# Variants of a minibinder against a thioredoxin-like negative regulator of GroEL

The starting design is a 94-residue minibinder that rests its first and third helices against a thioredoxin-like negative regulator of GroEL from Actinomycetes. All structures here are computed, and the outcomes come from predictions, not from binding measurements.

Target sequence, possibly one domain of the protein: MTDALIASMRRAVEAAPDDVVLRLHLAELLVGAGKGDDAVTHLGVVLAADPGNGKAHSLMTRAVGGAPDHQDFDWQAAENDLRA

Starting design: SLRKIRYALRLVLRLLKVVRQFIPDVKFKVRVEGEGKEEKIIVELEGEEYELSEEFFDKLAEYIRKSKISEEKRESLLDIVEDIKKWILKIMNQ

A model of the two together, with the target as the first chain:
Amino acid sequence: MTDALIASMRRAVEAAPDDVVLRLHLAELLVGAGKGDDAVTHLGVVLAADPGNGKAHSLMTRAVGGAPDHQDFDWQAAENDLRA
Amino acid sequence: SLRKIRYALRLVLRLLKVVRQFIPDVKFKVRVEGEGKEEKIIVELEGEEYELSEEFFDKLAEYIRKSKISEEKRESLLDIVEDIKKWILKIMNQ
Repeated sequence: MTDALIASMRRAVEAAPDDVVLRLHLAELLVGAGKGDDAVTHLGVVLAADPGNGKAHSLMTRAVGGAPDHQDFDWQAAENDLRA
Repeated sequence: SLRKIRYALRLVLRLLKVVRQFIPDVKFKVRVEGEGKEEKIIVELEGEEYELSEEFFDKLAEYIRKSKISEEKRESLLDIVEDIKKWILKIMNQ
């Protein structure tokens, strides 16, 4: 259920990438699904466009502090993302 | 102890990803030094190394305050950093 909704919402965001409200809804679904790394990416876009967005701030704290997207965290991939 | 370091490292990496989204040119490196309970997280910010600590977060905040992003973006980013700092330091002190 949730995975299908996330896939649908991701396609909607891809079709309207400037829609901050739509992207925020996707990020909320991702946080609720424990997909914190993916959520951080989308919340960063929202906050860059709308820095005063209180819901995005709250979700970002949850996204960063949540469990990893996968049981085995890929330290090398995460470090490479920071360098790039 | 090991789970604590890995969890703290995970939170730091996510936080630094957030900082990169506001300040795309920032340079970070992160590594773990030591063995067993002597393990510590080392963060490099713009070429300067710090142990993950309250001092590091003070330096990160100073860097953000001096950045050329808008004041609104700086305030937003500093709020996020403060919230996550509290979480990380709480984990490390458990």

On binder helix 1, Arg6, Leu9 and Leu13 lie against target Trp75, Arg14 forms a salt bridge with target Asp37, and Phe22 meets target Leu47. Binder helix 3 runs from target Pro51 past His57 and Met60 to Val64. Each variant is compared with the parent sequence, meaning the best design up to that point.

## I84F

With I84F, in helix 3, predicted binding is much stronger. Binder Ile84 touches only target Val64, whereas Phe84 spans target Val40 and Val64, so the larger ring probably fills this hydrophobic patch better. Helix 1 contacts also rearrange, with binder Arg10 gaining a salt bridge to target Asp37. The mutation is carried forward.

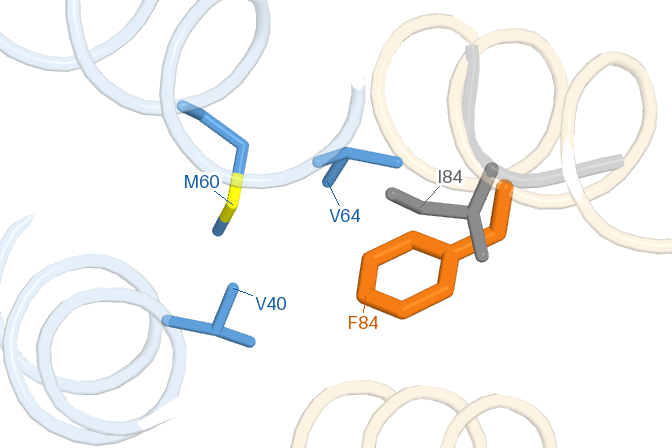
I84F beside target Val40, Met60 and Val64, with the old side chain gray, the new one orange and target residues blue. Throughout, dashed lines are the polar contacts of just the one model drawn; some don't hold up in repeat predictions, and the text doesn't count them.

## E72K

E72K scores about level with the parent sequence and is not kept. Glutamate and lysine both lean on target Pro51, which suggests that charge matters little at this helix 3 position. Binder Arg14 loses its salt bridge to target Asp37 at no evident cost.

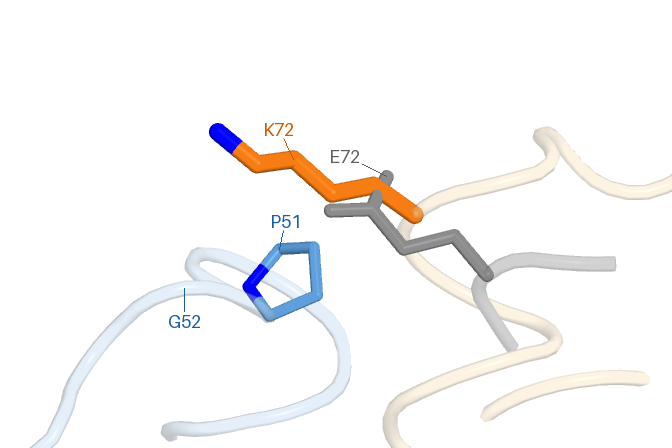
E72K beside target Pro51 and Gly52.

## R14T and Q21L

Together, R14T and Q21L score below the parent sequence and are dropped. In helix 1, binder Arg14 forms salt bridges with target Asp37 and Asp38 and a hydrogen bond with target Thr41; threonine only touches target Val40. Binder Leu21 stays against target Gly44 and Val45 but cannot make glutamine's hydrogen bond to the Val45 backbone. Either loss could contribute.

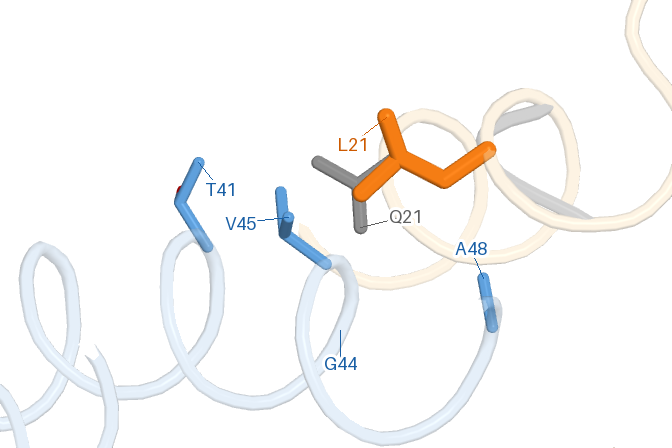
Q21L beside target Thr41, Gly44, Val45 and Ala48.

## Q21N

Q21N leaves predicted binding about the same, so the parent sequence stands. The shorter amide still reaches target Gly44 but gives up both the packing and the backbone hydrogen bond at target Val45. Those contacts appear dispensable here.

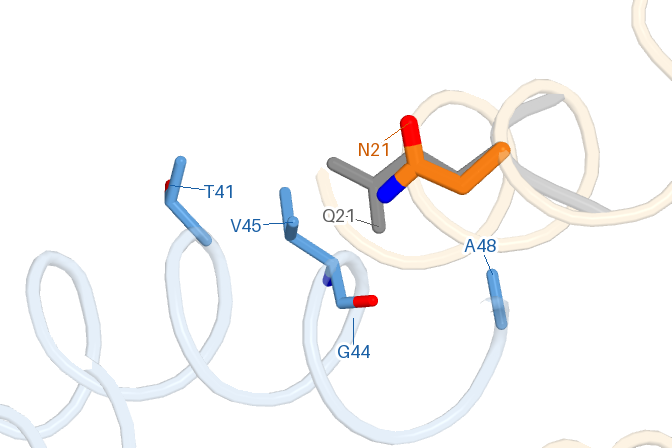
Q21N near target Thr41, Gly44, Val45 and Ala48.

## R14T

On its own, R14T makes predicted binding much weaker and is discarded. The binder again trades polar contacts with target Asp37, Asp38 and Thr41 for packing against target Val40. A short, neutral side chain seems poorly suited to this acidic patch, which could also account for the decline when R14T accompanies Q21L.

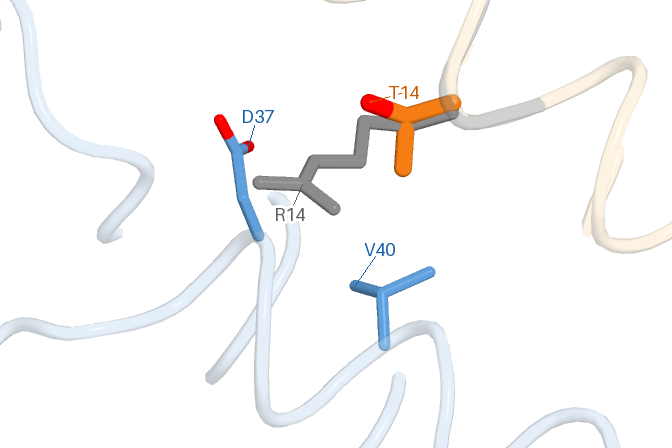
R14T beside target Asp37 and Val40.

## Y7K and D83I

The variant carrying Y7K and D83I scores above the parent sequence, and both mutations are kept. In helix 1, binder Tyr7 rests on target Pro68, while lysine just grazes the acidic target Asp69. In helix 3, binder Asp83 hydrogen-bonds to target Thr61, while isoleucine packs against target Thr61 and Val64, plausibly extending the hydrophobic contact next to binder Phe84. Neither mutation is made alone, so the gain belongs to the pair.

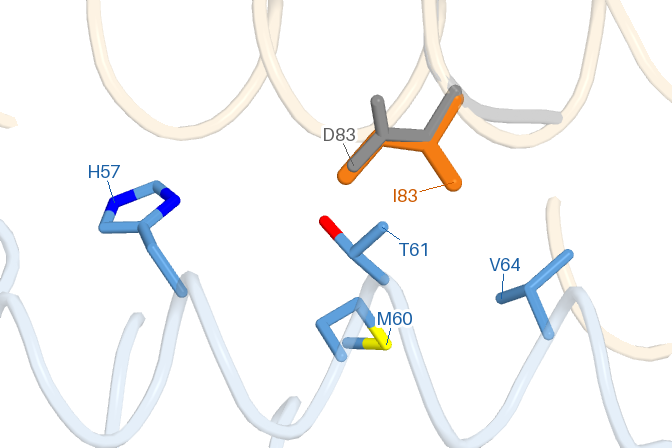
D83I with target His57, Met60, Thr61 and Val64.

## V30L

V30L makes no appreciable difference and is left out. Valine, on the binder's first strand, only brushes target Leu82, and leucine adds just a glancing contact with target Glu79. The position seems too peripheral for the extra bulk to count.

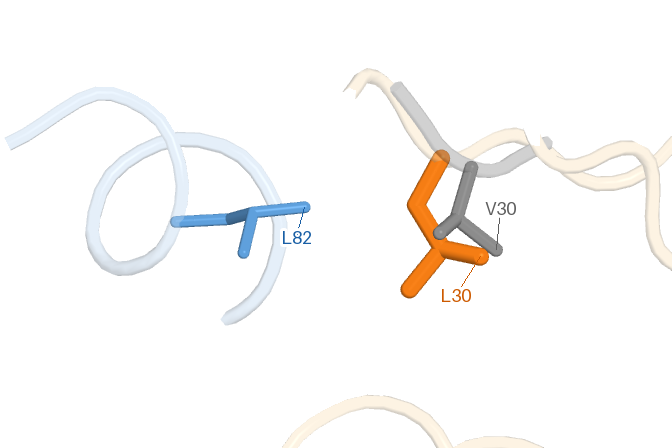
V30L near target Leu82.

## R10L and I83S

Combining R10L with I83S gives much weaker predicted binding, and neither is kept. Binder Leu10 still packs against target Phe73 and Trp75 and adds target Pro68, but lacks arginine's salt bridge to target Asp37. Binder Ser83 hardly reaches target Thr61 and Val64, which isoleucine covers. The cost could come from the lost charge pair, the lost packing or both.

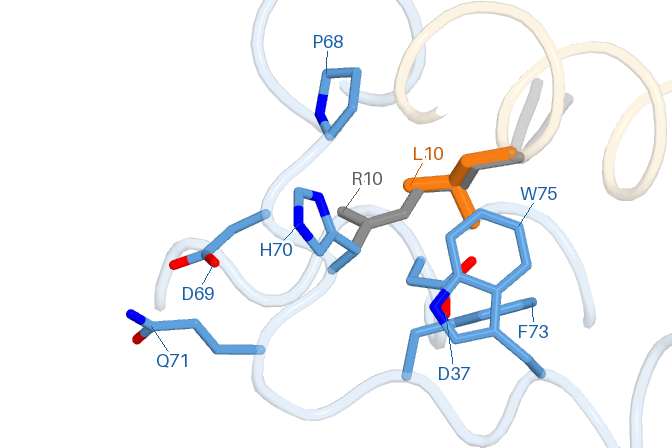
R10L among target Asp37, Pro68, Asp69, His70, Gln71, Phe73 and Trp75.

## R20N

R20N scores on a par with the parent sequence, which stays in place. Binder Arg20 lies against target Leu82 and hydrogen-bonds to its backbone, whereas asparagine scarcely meets it. These helix 1 contacts apparently add little.

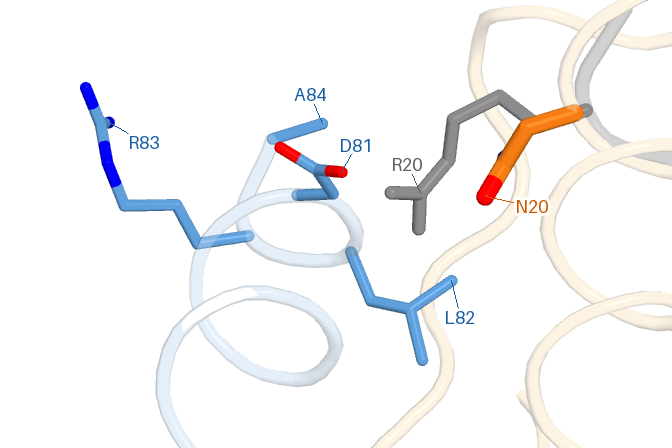
R20N beside target Asp81, Leu82, Arg83 and Ala84.

## R14K

Predicted binding is essentially unchanged by R14K, and arginine stays. Lysine remains against target Asp37, though without arginine's salt bridge or its contact with target Phe73. Set beside R14T, this suggests that a long, positive side chain near the acidic patch matters more than one particular salt bridge.

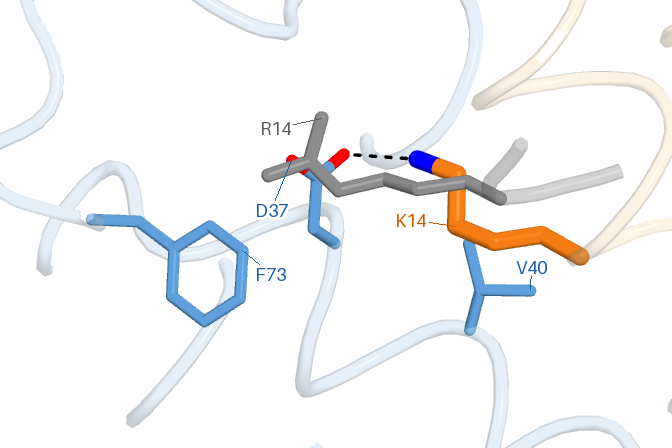
R14K with target Asp37, Val40 and Phe73.

## D79T

D79T scores far below the parent sequence and is rejected. Aspartate and threonine both only skim target His57, so the local contacts do not explain the drop. Elsewhere, binder Gln21 loses its hydrogen bonds to the target backbone. A β-branched threonine might unsettle helix 3, but that is conjecture.

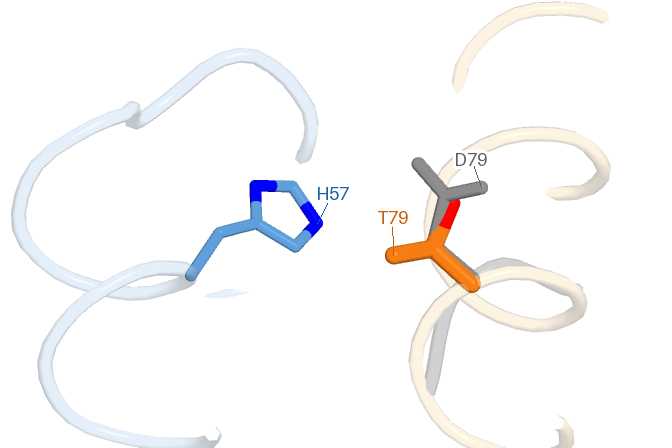
D79T near target His57.

## F84L

Predicted binding is much weaker with F84L, so phenylalanine stays. Leucine touches target Met60 and Val64 but, like the original isoleucine, misses target Val40. Binder Ile83 also loses contact with target Thr61. These smaller aliphatic side chains seem unable to span the patch as the ring does.

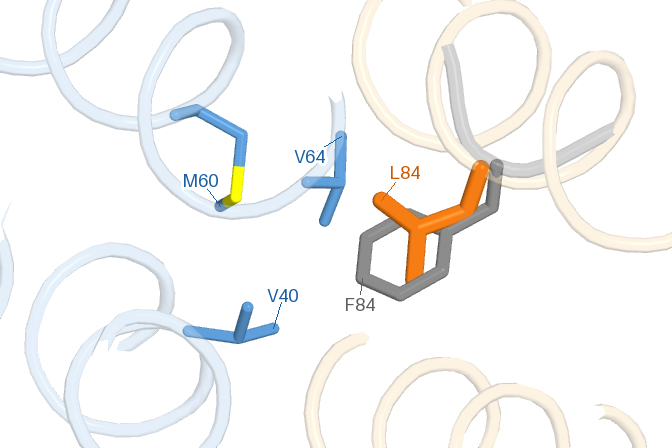
F84L beside target Val40, Met60 and Val64.

## L13E

L13E scores about the same as the parent sequence and is not adopted. Binder Leu13 lightly touches target Phe73, Trp75, Ala78 and Leu82, while glutamate finds no stable partner. The pose shifts, taking binder Arg6 and Leu9 off target Trp75 and binder Arg10 off target Phe73. The outcome suggests that this part of the interface tolerates rearrangement.

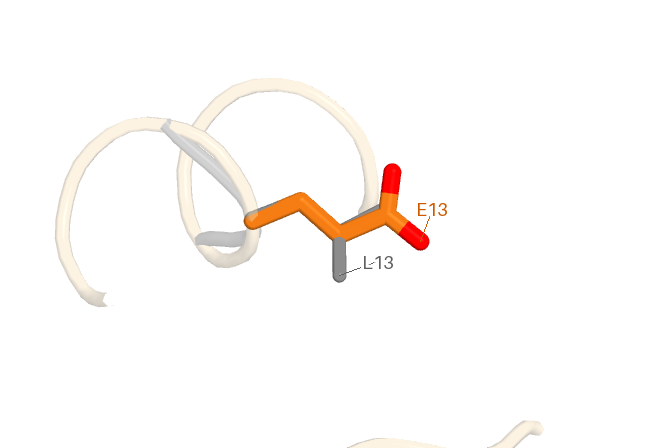
L13E, with the old binder laid onto the new pose and no target residue close enough to draw.

## F84W

F84W falls far below the parent sequence and is set aside. Tryptophan keeps target Val40 and Val64 and adds target Met60, so reaching Val40 is not sufficient. Binder Ile83 loses target Thr61, and binder Gln21 loses its hydrogen bonds to the backbone of target Thr41 and Val45. The bulkier ring may disturb how both helices sit.

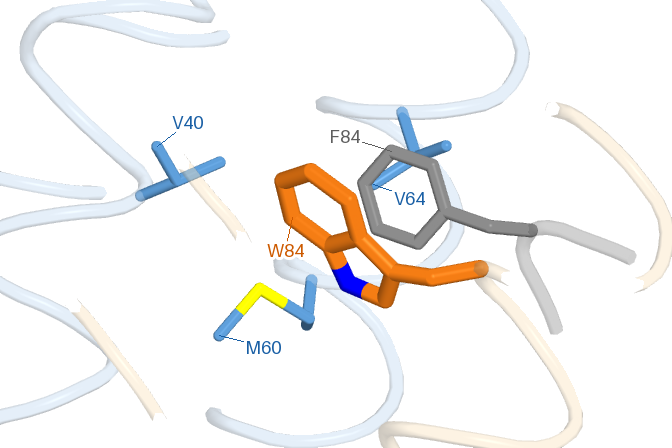
F84W against target Val40, Met60 and Val64.

## E72D and F84P

With E72D and F84P, predicted binding is much weaker, and both are dropped. In the parent sequence, binder Glu72 contacts target Pro51 and Gly52, and binder Phe84 covers target Val40 and Val64. The variant cannot be placed reliably on the target, so its contacts are unknown. Proline removes the aromatic ring and tends to break helices, making it a likely cause, though its effect is not isolated.

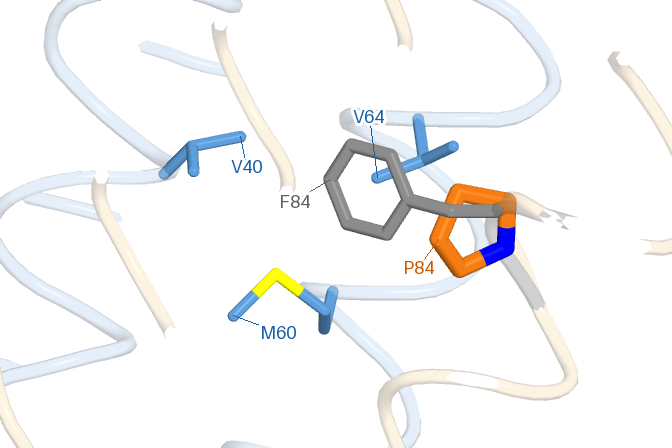
F84P with target Val40, Met60 and Val64.

## I83Y

I83Y scores below the parent sequence, so isoleucine remains. Tyrosine keeps target Thr61, meets target Met60 and hydrogen-bonds to target His57, but leaves target Val64. Compact nonpolar packing against that valine may be worth more than the added contacts.

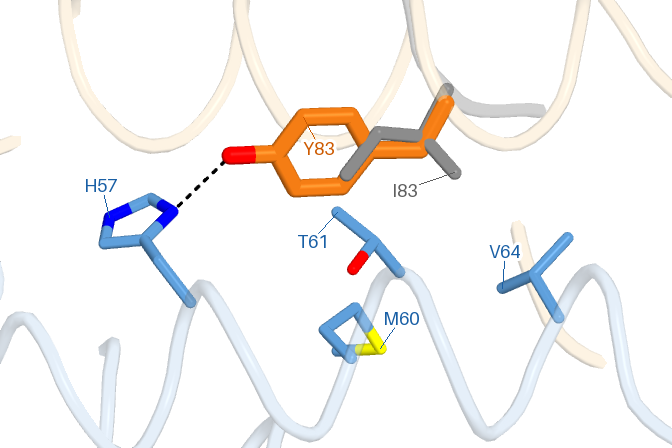
I83Y beside target His57, Met60, Thr61 and Val64.

## Q21D

Q21D makes predicted binding stronger and is carried forward. Like glutamine, aspartate packs against target Gly44 and Val45 and is modelled with a hydrogen bond to the Val45 backbone, but the bond to target Thr41 is gone. Binder Leu13 settles onto target Ala78 and Leu82, while binder Lys17 loses a salt bridge with target Asp81. These changes offer no clear reason for the gain.

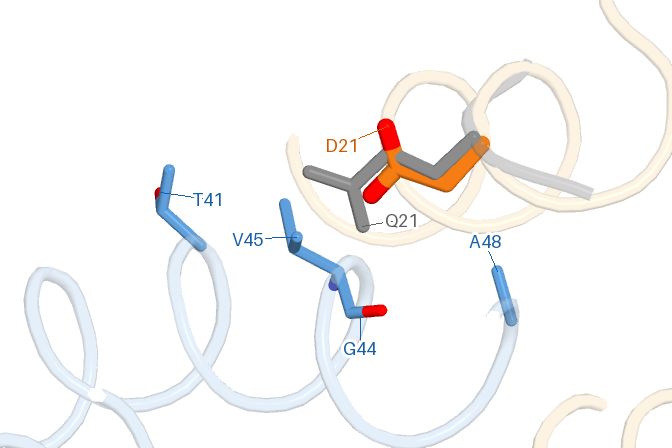
Q21D with target Thr41, Gly44, Val45 and Ala48.

## The design with Y7K, Q21D, D83I and I84F

The best design overall carries these four mutations. It scores far above the starting design, and its interface is predicted with confidence.

Final sequence: SLRKIRKALRLVLRLLKVVRDFIPDVKFKVRVEGEGKEEKIIVELEGEEYELSEEFFDKLAEYIRKSKISEEKRESLLDIVEIFKKWILKIMNQ

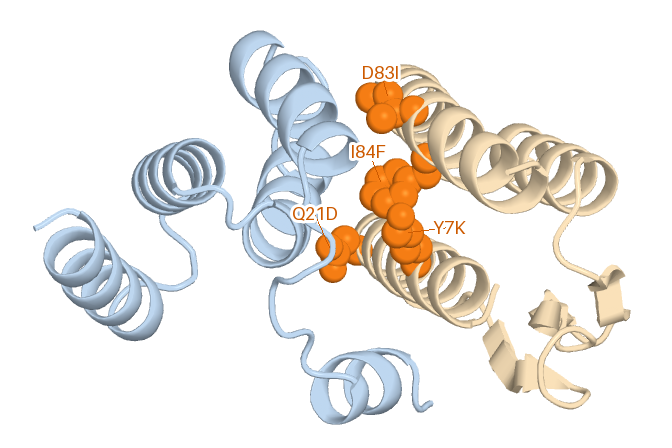
The final complex, with the target pale blue, the binder pale orange and side chains that differ from the start as orange spheres.

## What the predictions favor

On binder helix 3, the predictions favor closely fitted hydrophobic side chains over target Val40, Thr61 and Val64. Position 84 prefers phenylalanine by a wide margin to isoleucine, leucine or tryptophan. Position 83 prefers isoleucine to tyrosine, and position 79 prefers aspartate to threonine despite making little contact.

On binder helix 1, they favor a long, positive side chain at position 14, either arginine or lysine, facing target Asp37, and aspartate at position 21 beside target Gly44 and Val45. In the final model, binder Arg10 and Lys7 form salt bridges with target Asp37 and Asp69 respectively, although neither position is varied alone. Binder Phe22, Ile80 and Trp87 add nonpolar packing whose importance is untested. Binder positions 13, 20, 30 and 72 tolerate the single mutations tried.

The predictions argue against threonine at binder position 14 or 79, tyrosine at 83, and a smaller or bulkier replacement for Phe84. They also disfavor R10L with I83S, and E72D with a proline at position 84 in the helix.